A binder for Stage III sporulation protein D, from Eubacteriales, has to cover a chemically mixed site, where aromatic and aliphatic side chains lie among acids and amides, partly on helices and partly on loops. Burying the nonpolar groups is favorable, but polar groups covered along with them need partners to make up for lost water. None of the binders discussed here has been made or assayed, so all structures and effects on binding are predictions.

The target sequence is: MWKYSNNDEIFNRIIDEGHYIVENRATIRQTAAAFNVSKSTVYKDVTERLTEYNPVLAKDVSKVLAYNKAARYSRGGISTIIKHGNPRKIKTK

The starting design, an 88-residue minibinder, is: MSIIELLKEQVEALQSQFIKTHLENVKAVKELRKTGAGVSPEAIDKLEEIVAHVNDVRMRKIKRLKKEIDELEAEIKELTGEDGDEDN

This is the structural model for those sequences.
């Protein structure tokens, strides 16, 4: 059995949530389901804690969340996408 | 203590050290942004990206080591029929 401090487990979860949101353009709800945690937990993780852990990822997540919110406000959810720079996702994998 | 348990302890310690030093790096860049007169915002942004990338690489290596150790542990337990830690 692997032994982690509780803080290390929380750090890992928050980072993984952030990557999941960016890679899948996921909503808070989809992320909560994927990680089996509440929506309020995910929201706090990525809007409050992630900035302290990984500001770069937090900015990318913020753009995805803003896009998803704007899509819900415009007429059936379509708005021009505009966001996140060009992370080298293909290259880092 | 078995070799499996020794390696798990070492990987756990390595992960904790990686998280600790990463958070120190995040703080250091934040302080540089606040107090680094004459350092361009673009240079600081690049440092932030490097810090984030280093952590991504480190965490991927930790995950891979854990997976490999878990697979070997399961194979050893199946082959020896034992729970564990007590080899002669």

Two binder helices face the site. From helix 1, K8, V11 and E12 meet the target's loop residue W2, while I19, H22 and L23 gather around target F11 and V26 rests on target P55. From helix 2, K66, I69 and D70 also reach W2, and E48 and A52 cover target V56. Each mutant is built from the best design so far and compared with it.

The first mutant is Q15L+L23I, and its predicted binding is weaker. Binder Q15 only grazes target D8 and N12, whereas leucine lies against target Y4, which binder E12 now touches too. I23 keeps the leucine's contacts with target F11 and Y53. Farther away, binder D56 loses its hydrogen bond to target H19, a loss that may outweigh the added packing.

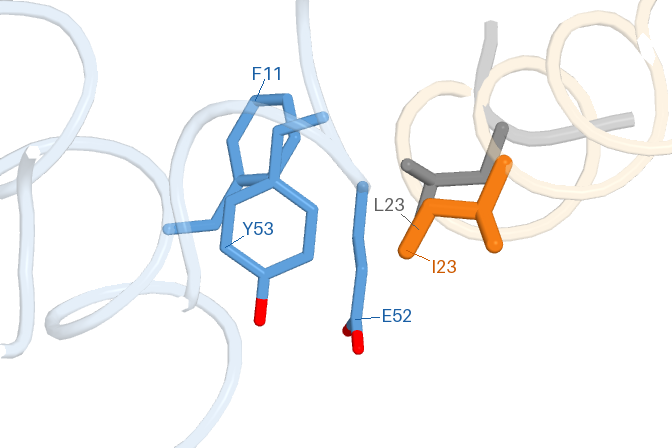
L23I beside target F11, E52 and Y53, with the old side chain in gray, the new one in orange and target residues in blue. Only one of the repeated predictions is pictured each time, with dashes for its possible hydrogen bonds; the text follows the consensus of the predictions, so the two can differ.

For K8L+Q15F, the predicted effect is strongly negative. Binder L8 keeps the lysine's contact with target W2 and adds target M1, and F15 leans on target Y4. However, binder D70 loses both its packing and its hydrogen bond with W2. Extra nonpolar contact seems a poor exchange for a partner to the indole ring.

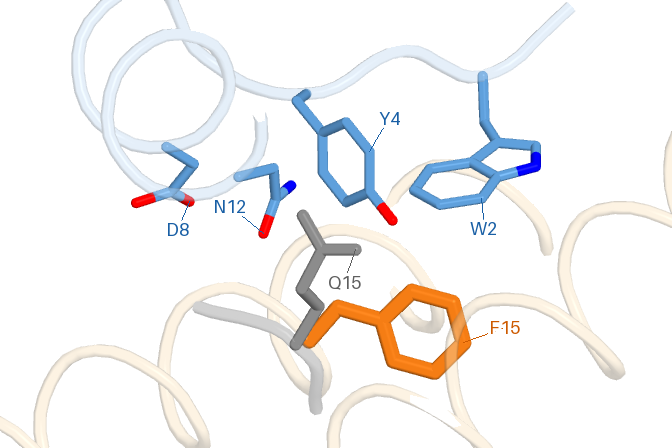
Q15F with target W2, Y4, D8 and N12.

With I19V+E49D, predicted binding is much weaker, and the binder cannot be placed reliably. Binder I19 normally sits against target D8 and F11, while E49 only brushes target V56. Both replacements shorten a side chain by a carbon. The fuller contacts of I19 make it the likelier source of the loss, although the two are not separated.

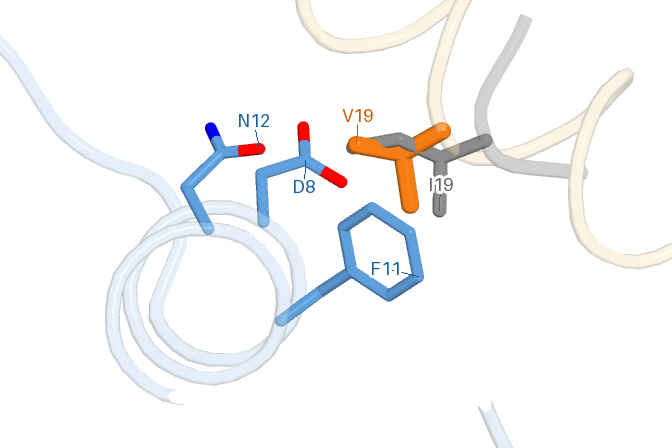
I19V with target D8, F11 and N12.

N55H+R58M+K67R has a negative predicted effect. Histidine settles against target F11, which binder N55 hardly reaches. Binder positions 58 and 67 have no lasting contact with the target before or after, so the contacts do not explain the decline.

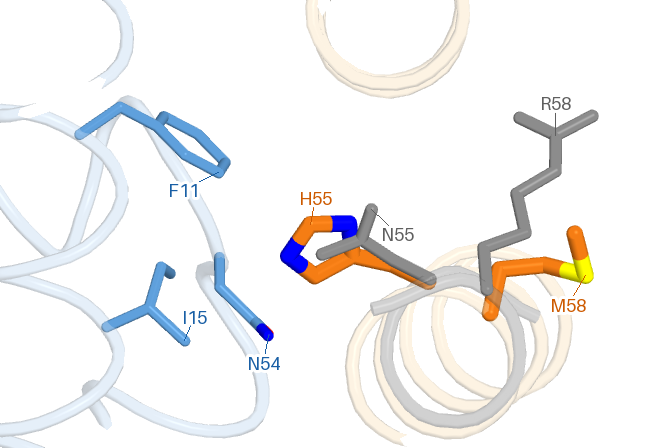
N55H and R58M near target F11, I15 and N54.

Predicted binding is far weaker for I19V+L23Y, which yields no dependable complex. Binder I19 and L23 both press on target F11, with L23 also meeting target Y53. Trimming one while enlarging the other into a rigid phenol plausibly spoils the fit around these rings.

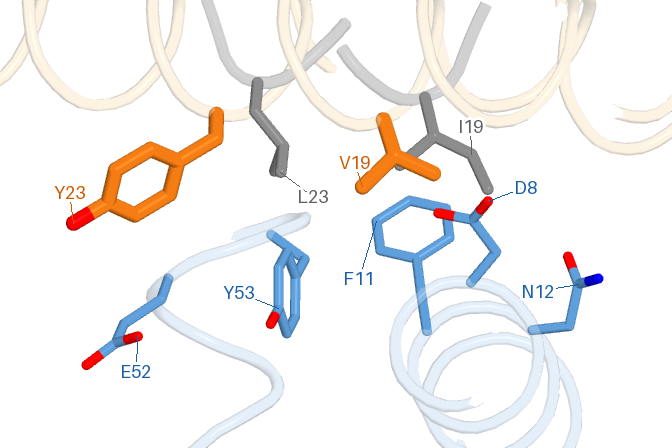
I19V and L23Y with target D8, F11, N12, E52 and Y53.

The predicted effect of V26Y+E48L+D70M is also strongly negative, with the binder's position left uncertain. The replacements disturb both ends of the interface. Binder V26 and E48 normally cover target P55 and V56, and methionine lacks the carboxylate with which D70 hydrogen-bonds to target W2. The loss cannot be assigned to any one of them.

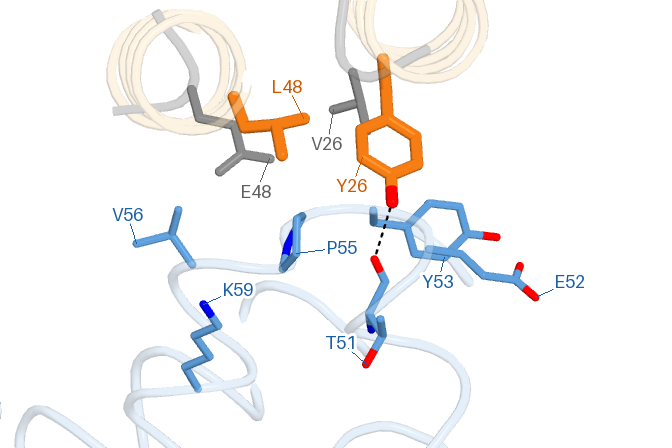
V26Y and E48L near target E52, Y53, P55, V56 and K59.

Q15D+K66M gives stronger predicted binding. In place of the glutamine's glancing contacts, binder D15 lies against target Y4 and hydrogen-bonds to it. M66 keeps the lysine's contact with target W2 and extends to Y4, and binder M59 now meets target I15. Methionine is flexible and uncharged, which probably suits this aromatic pair, while aspartate offers a polar bond that leucine and phenylalanine side chains could not. Both replacements are carried forward.

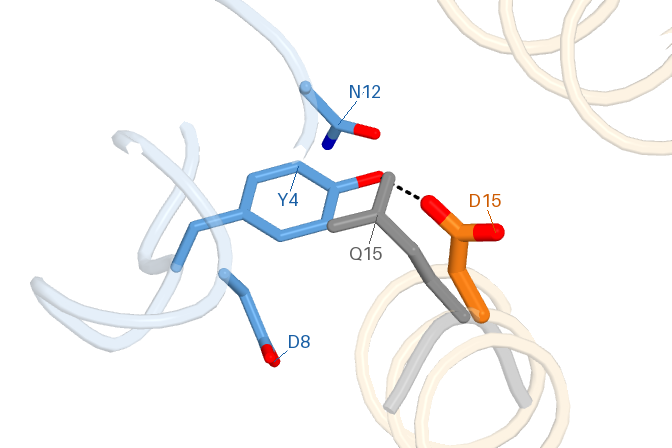
Q15D with target Y4, D8 and N12.

Predicted binding becomes much weaker with H22M+R58Q. Methionine still touches target F11 but lacks the hydrogen bond from binder H22 to the backbone of target Y53. Binder R58, which in the best design so far hydrogen-bonds to target N12, gives way to a glutamine with no lasting contact. Binder D15 also lets go of target Y4. Retaining the packing at F11 apparently cannot compensate for these losses.

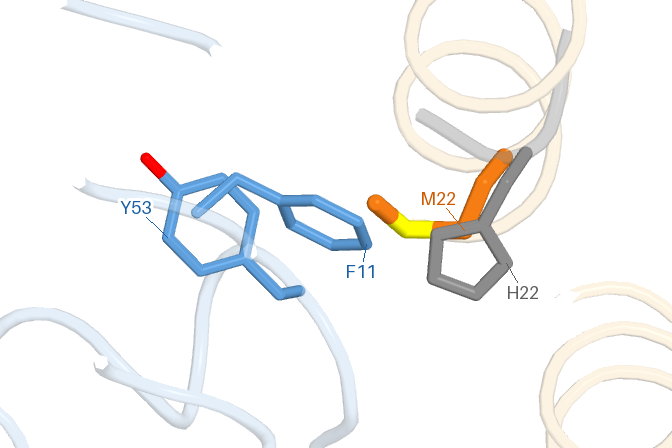
H22M with target F11 and Y53.

For I3L+N55H+K67R, the predicted effect is positive. Binder N55 only skims target F11, I15 and N54, whereas the histidine ring rests against F11. Binder positions 3 and 67 stay clear of the target. Fuller coverage of F11 is a reasonable explanation, but N55H and K67R also appear in the earlier, weaker mutant containing R58M. The difference could lie in keeping R58, in adding I3L or in the changed background. All three replacements are retained.

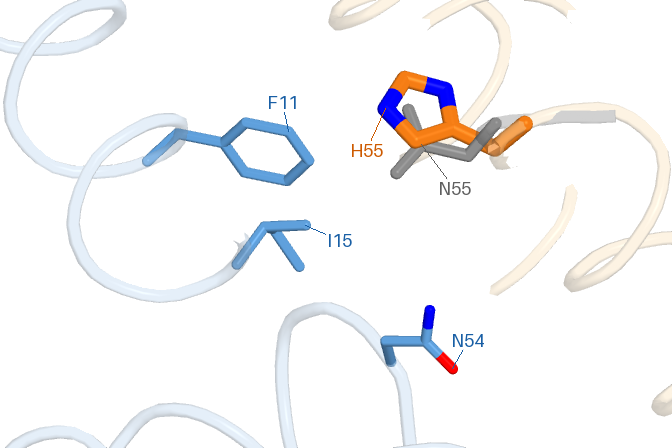
N55H with target F11, I15 and N54.

V26A+D70L has much weaker predicted binding and no well-defined bound arrangement. Alanine offers less surface than binder V26 for covering target P55, and the leucine side chain cannot reproduce the hydrogen bond from binder D70 to target W2. Either change could loosen its end of the interface.

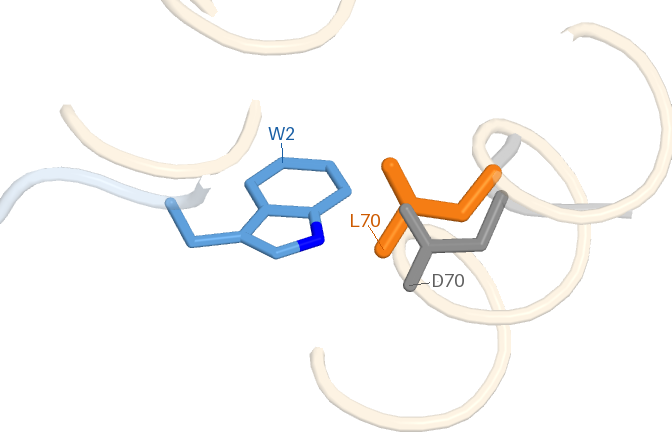
D70L near target W2, with the mutant overlaid on the earlier design's pose.

With V11I+E48D+D70E, the predicted effect is strongly negative, and again no trustworthy complex emerges. Each replacement preserves chemical character but alters size by a carbon. Binder V11 and D70 both adjoin target W2, and E48 lies against target V56, so the result suggests that reach and shape matter at one or more of these positions.

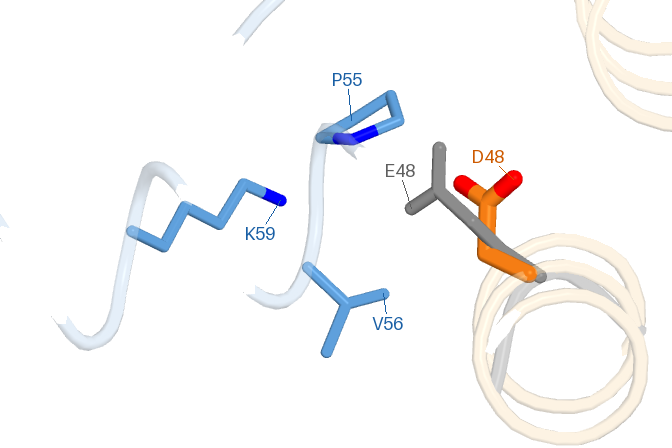
E48D near target P55, V56 and K59, with the mutant overlaid on the earlier design's pose.

A52Y+H55F makes predicted binding far weaker, leaving the binding geometry unresolved. Binder A52 meets target V56 with only a methyl group, and a tyrosine may not fit there. Phenylalanine could in principle touch target F11 as binder H55 does, but it is larger and has no polar ring atoms.

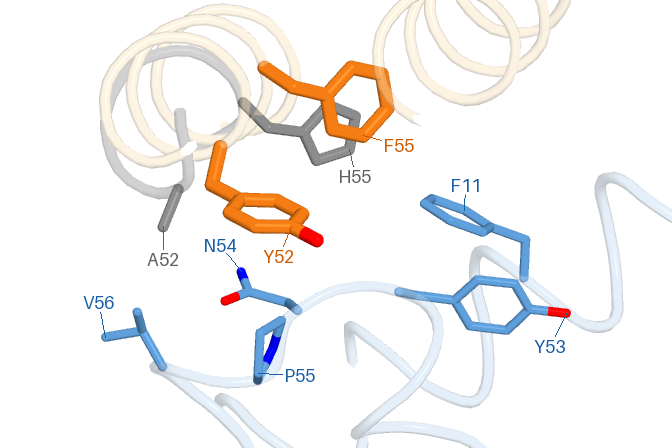
A52Y and H55F with target F11, Y53, N54, P55 and V56.

Predicted binding is stronger with L6E+E12M. Binder E12 touches target W2 and K3 and hydrogen-bonds to the K3 backbone. Methionine gives up that bond but spans W2, K3 and Y4, while binder D15 leaves Y4 and is now hydrogen-bonded to target N12. A flexible nonpolar chain plausibly fits this aromatic loop better than a carboxylate. Position 6 makes no regular target contact, although an indirect contribution from E6 remains possible. This mutant becomes the best design so far.

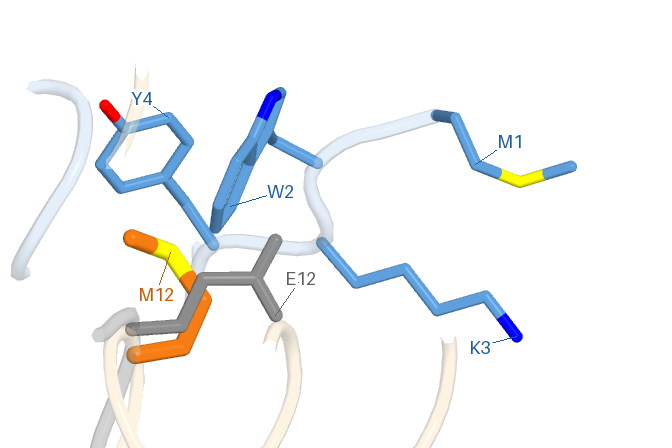
E12M with target M1, W2, K3 and Y4.

D15N+M59I has a large negative predicted effect. Binder N15 loses the aspartate's hydrogen bond to target N12 and only grazes N12 and Y4. Binder M59 lies across target N12 and I15, but the shorter, branched isoleucine scarcely reaches I15. Both replacements thus loosen the hold around N12, which probably accounts for the result.

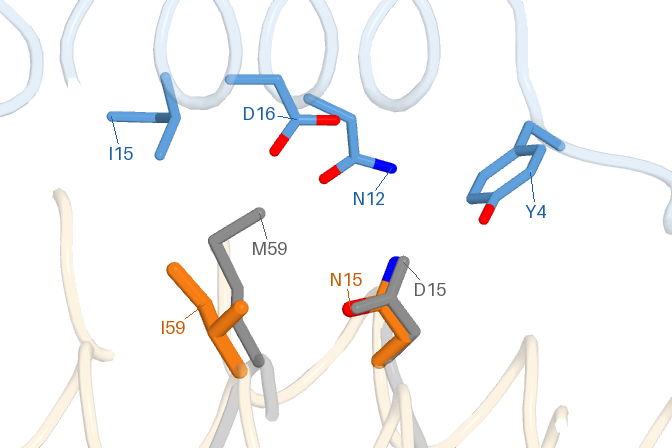
M59I and D15N with target Y4, N12, I15 and D16.

For V26Y+E48M, predicted binding is much weaker, and the model finds no reliable placement. Binder V26 touches target P55, and E48 by now covers both P55 and V56. Tyrosine adds considerable bulk, while methionine removes a charge near target K59. The earlier mutant altering both positions also changed D70, but here a large loss occurs with D70 intact.

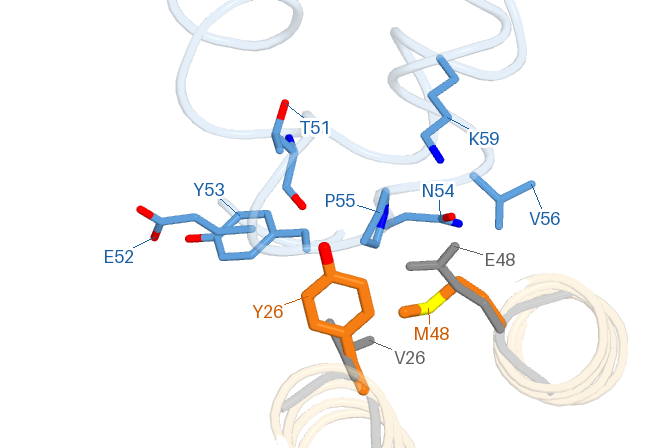
V26Y and E48M near target Y53, P55, V56 and K59, with the mutant overlaid on the earlier design's pose.

The predicted effect of A52Q+M66A is strongly negative. The binder adopts a different pose, in which Q52 lacks the alanine's contact with target V56. Binder A66 touches target W2 and Y4, whereas M66 in the best design so far touches W2. Since the whole binder has moved, this is no evidence that alanine fits better. Crowding at position 52 or lost bulk at 66 could drive the shift.

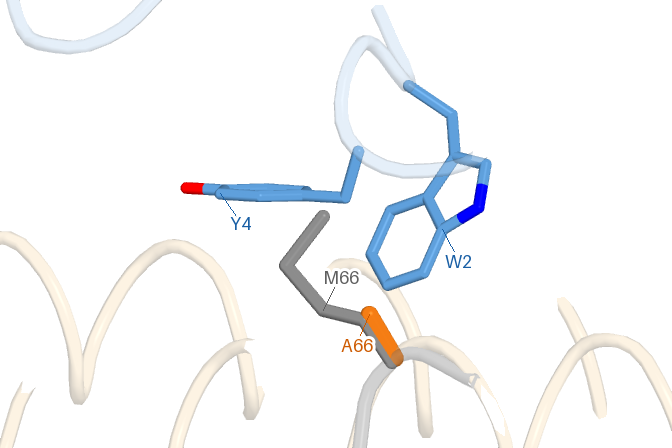
M66A with target W2 and Y4, with the earlier binder overlaid on the new pose.

A52T+H55W+D70V gives far weaker predicted binding, without a credible docked structure. Threonine adds a branch where binder A52 meets target V56, tryptophan enlarges the ring facing target F11, and valine removes the group that hydrogen-bonds to target W2. Threonine and valine are also relatively poor helix formers, so several causes are possible.

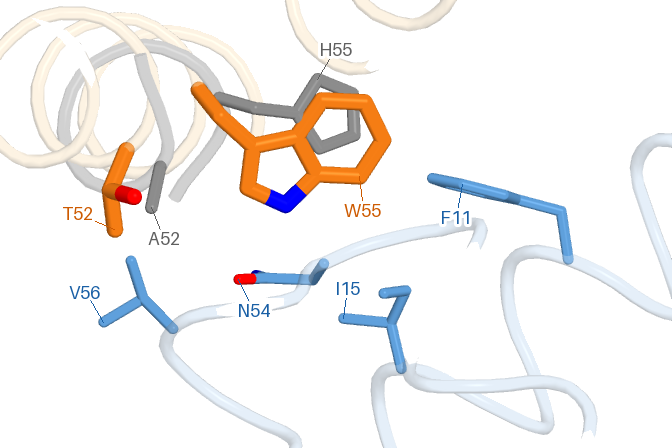
H55W and A52T near target F11, I15, N54 and V56, with the mutant overlaid on the earlier design's pose.

With D56Q+M59K, predicted binding is much weaker. Binder Q56 hardly contacts target H19, to which the aspartate hydrogen-bonds. The new binder lysine hydrogen-bonds to target N12 but gives up the methionine's packing against N12 and I15. Elsewhere, the target's own K59 forms a salt bridge with binder E48 while coming close to the like charge of binder R33. The new polar bonds appear insufficient to repay the losses.

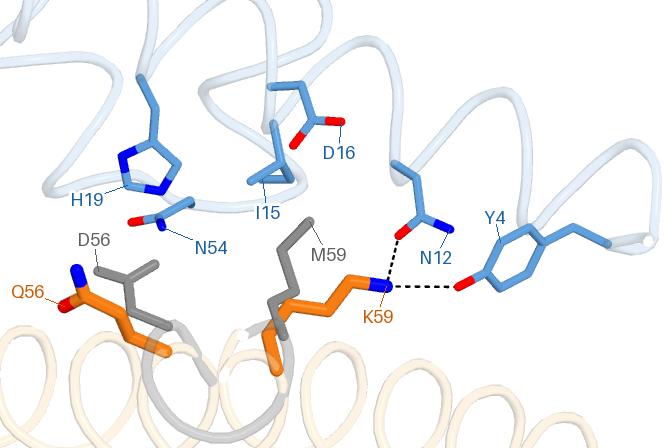
M59K and D56Q with target N12, I15, D16 and H19.

D15T+D70L has a strongly negative predicted effect, and its bound position is uncertain. It removes the binder carboxylates that hydrogen-bond to target N12 and W2. Every mutant that replaces D70 fares this badly, which points to the aspartate's importance, although each also carries other replacements.

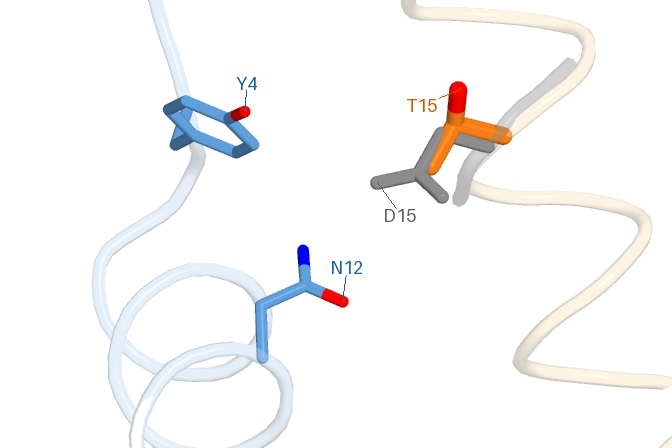
D15T near target Y4 and N12, with the mutant overlaid on the earlier design's pose.

The best design overall carries I3L+L6E+E12M+Q15D+N55H+K66M+K67R. Its predicted binding is much stronger than that of the starting design, and its interface is modelled with confidence.

Its sequence is: MSLIEELKEQVMALDSQFIKTHLENVKAVKELRKTGAGVSPEAIDKLEEIVAHVHDVRMRKIKRLMREIDELEAEIKELTGEDGDEDN

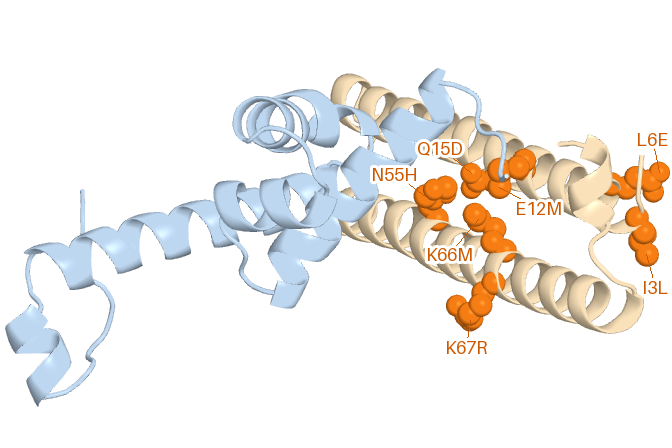
The final complex, with the target in pale blue, the binder in pale orange and the side chains that differ from the start as orange spheres.

The predictions favor a binder that encloses both of the target's aromatic patches, though individual preferences are inferred from replacements made in groups. Around target W2, they favor the packing of binder K8, V11 and I69, flexible methionines at 12 and 66, and a hydrogen-bonding aspartate at 70. Around target F11, they favor I19 and L23 together with histidines at 22 and 55, the former also bonding to the backbone of target Y53.

Between these patches, the preferred binder pairs D15 with target N12, S16 with target D8, D56 with target H19 and K63 with target D16, while a long, unbranched M59 covers target N12 and I15. Binder R58 is also best retained. At target P55 and V56, the predictions favor compact V26 and A52 alongside the longer E48. They argue against adding bulk at binder positions 26 and 52, putting larger rings at 55, shortening I19, or giving up the hydrogen bonds of H22, D56 and D70.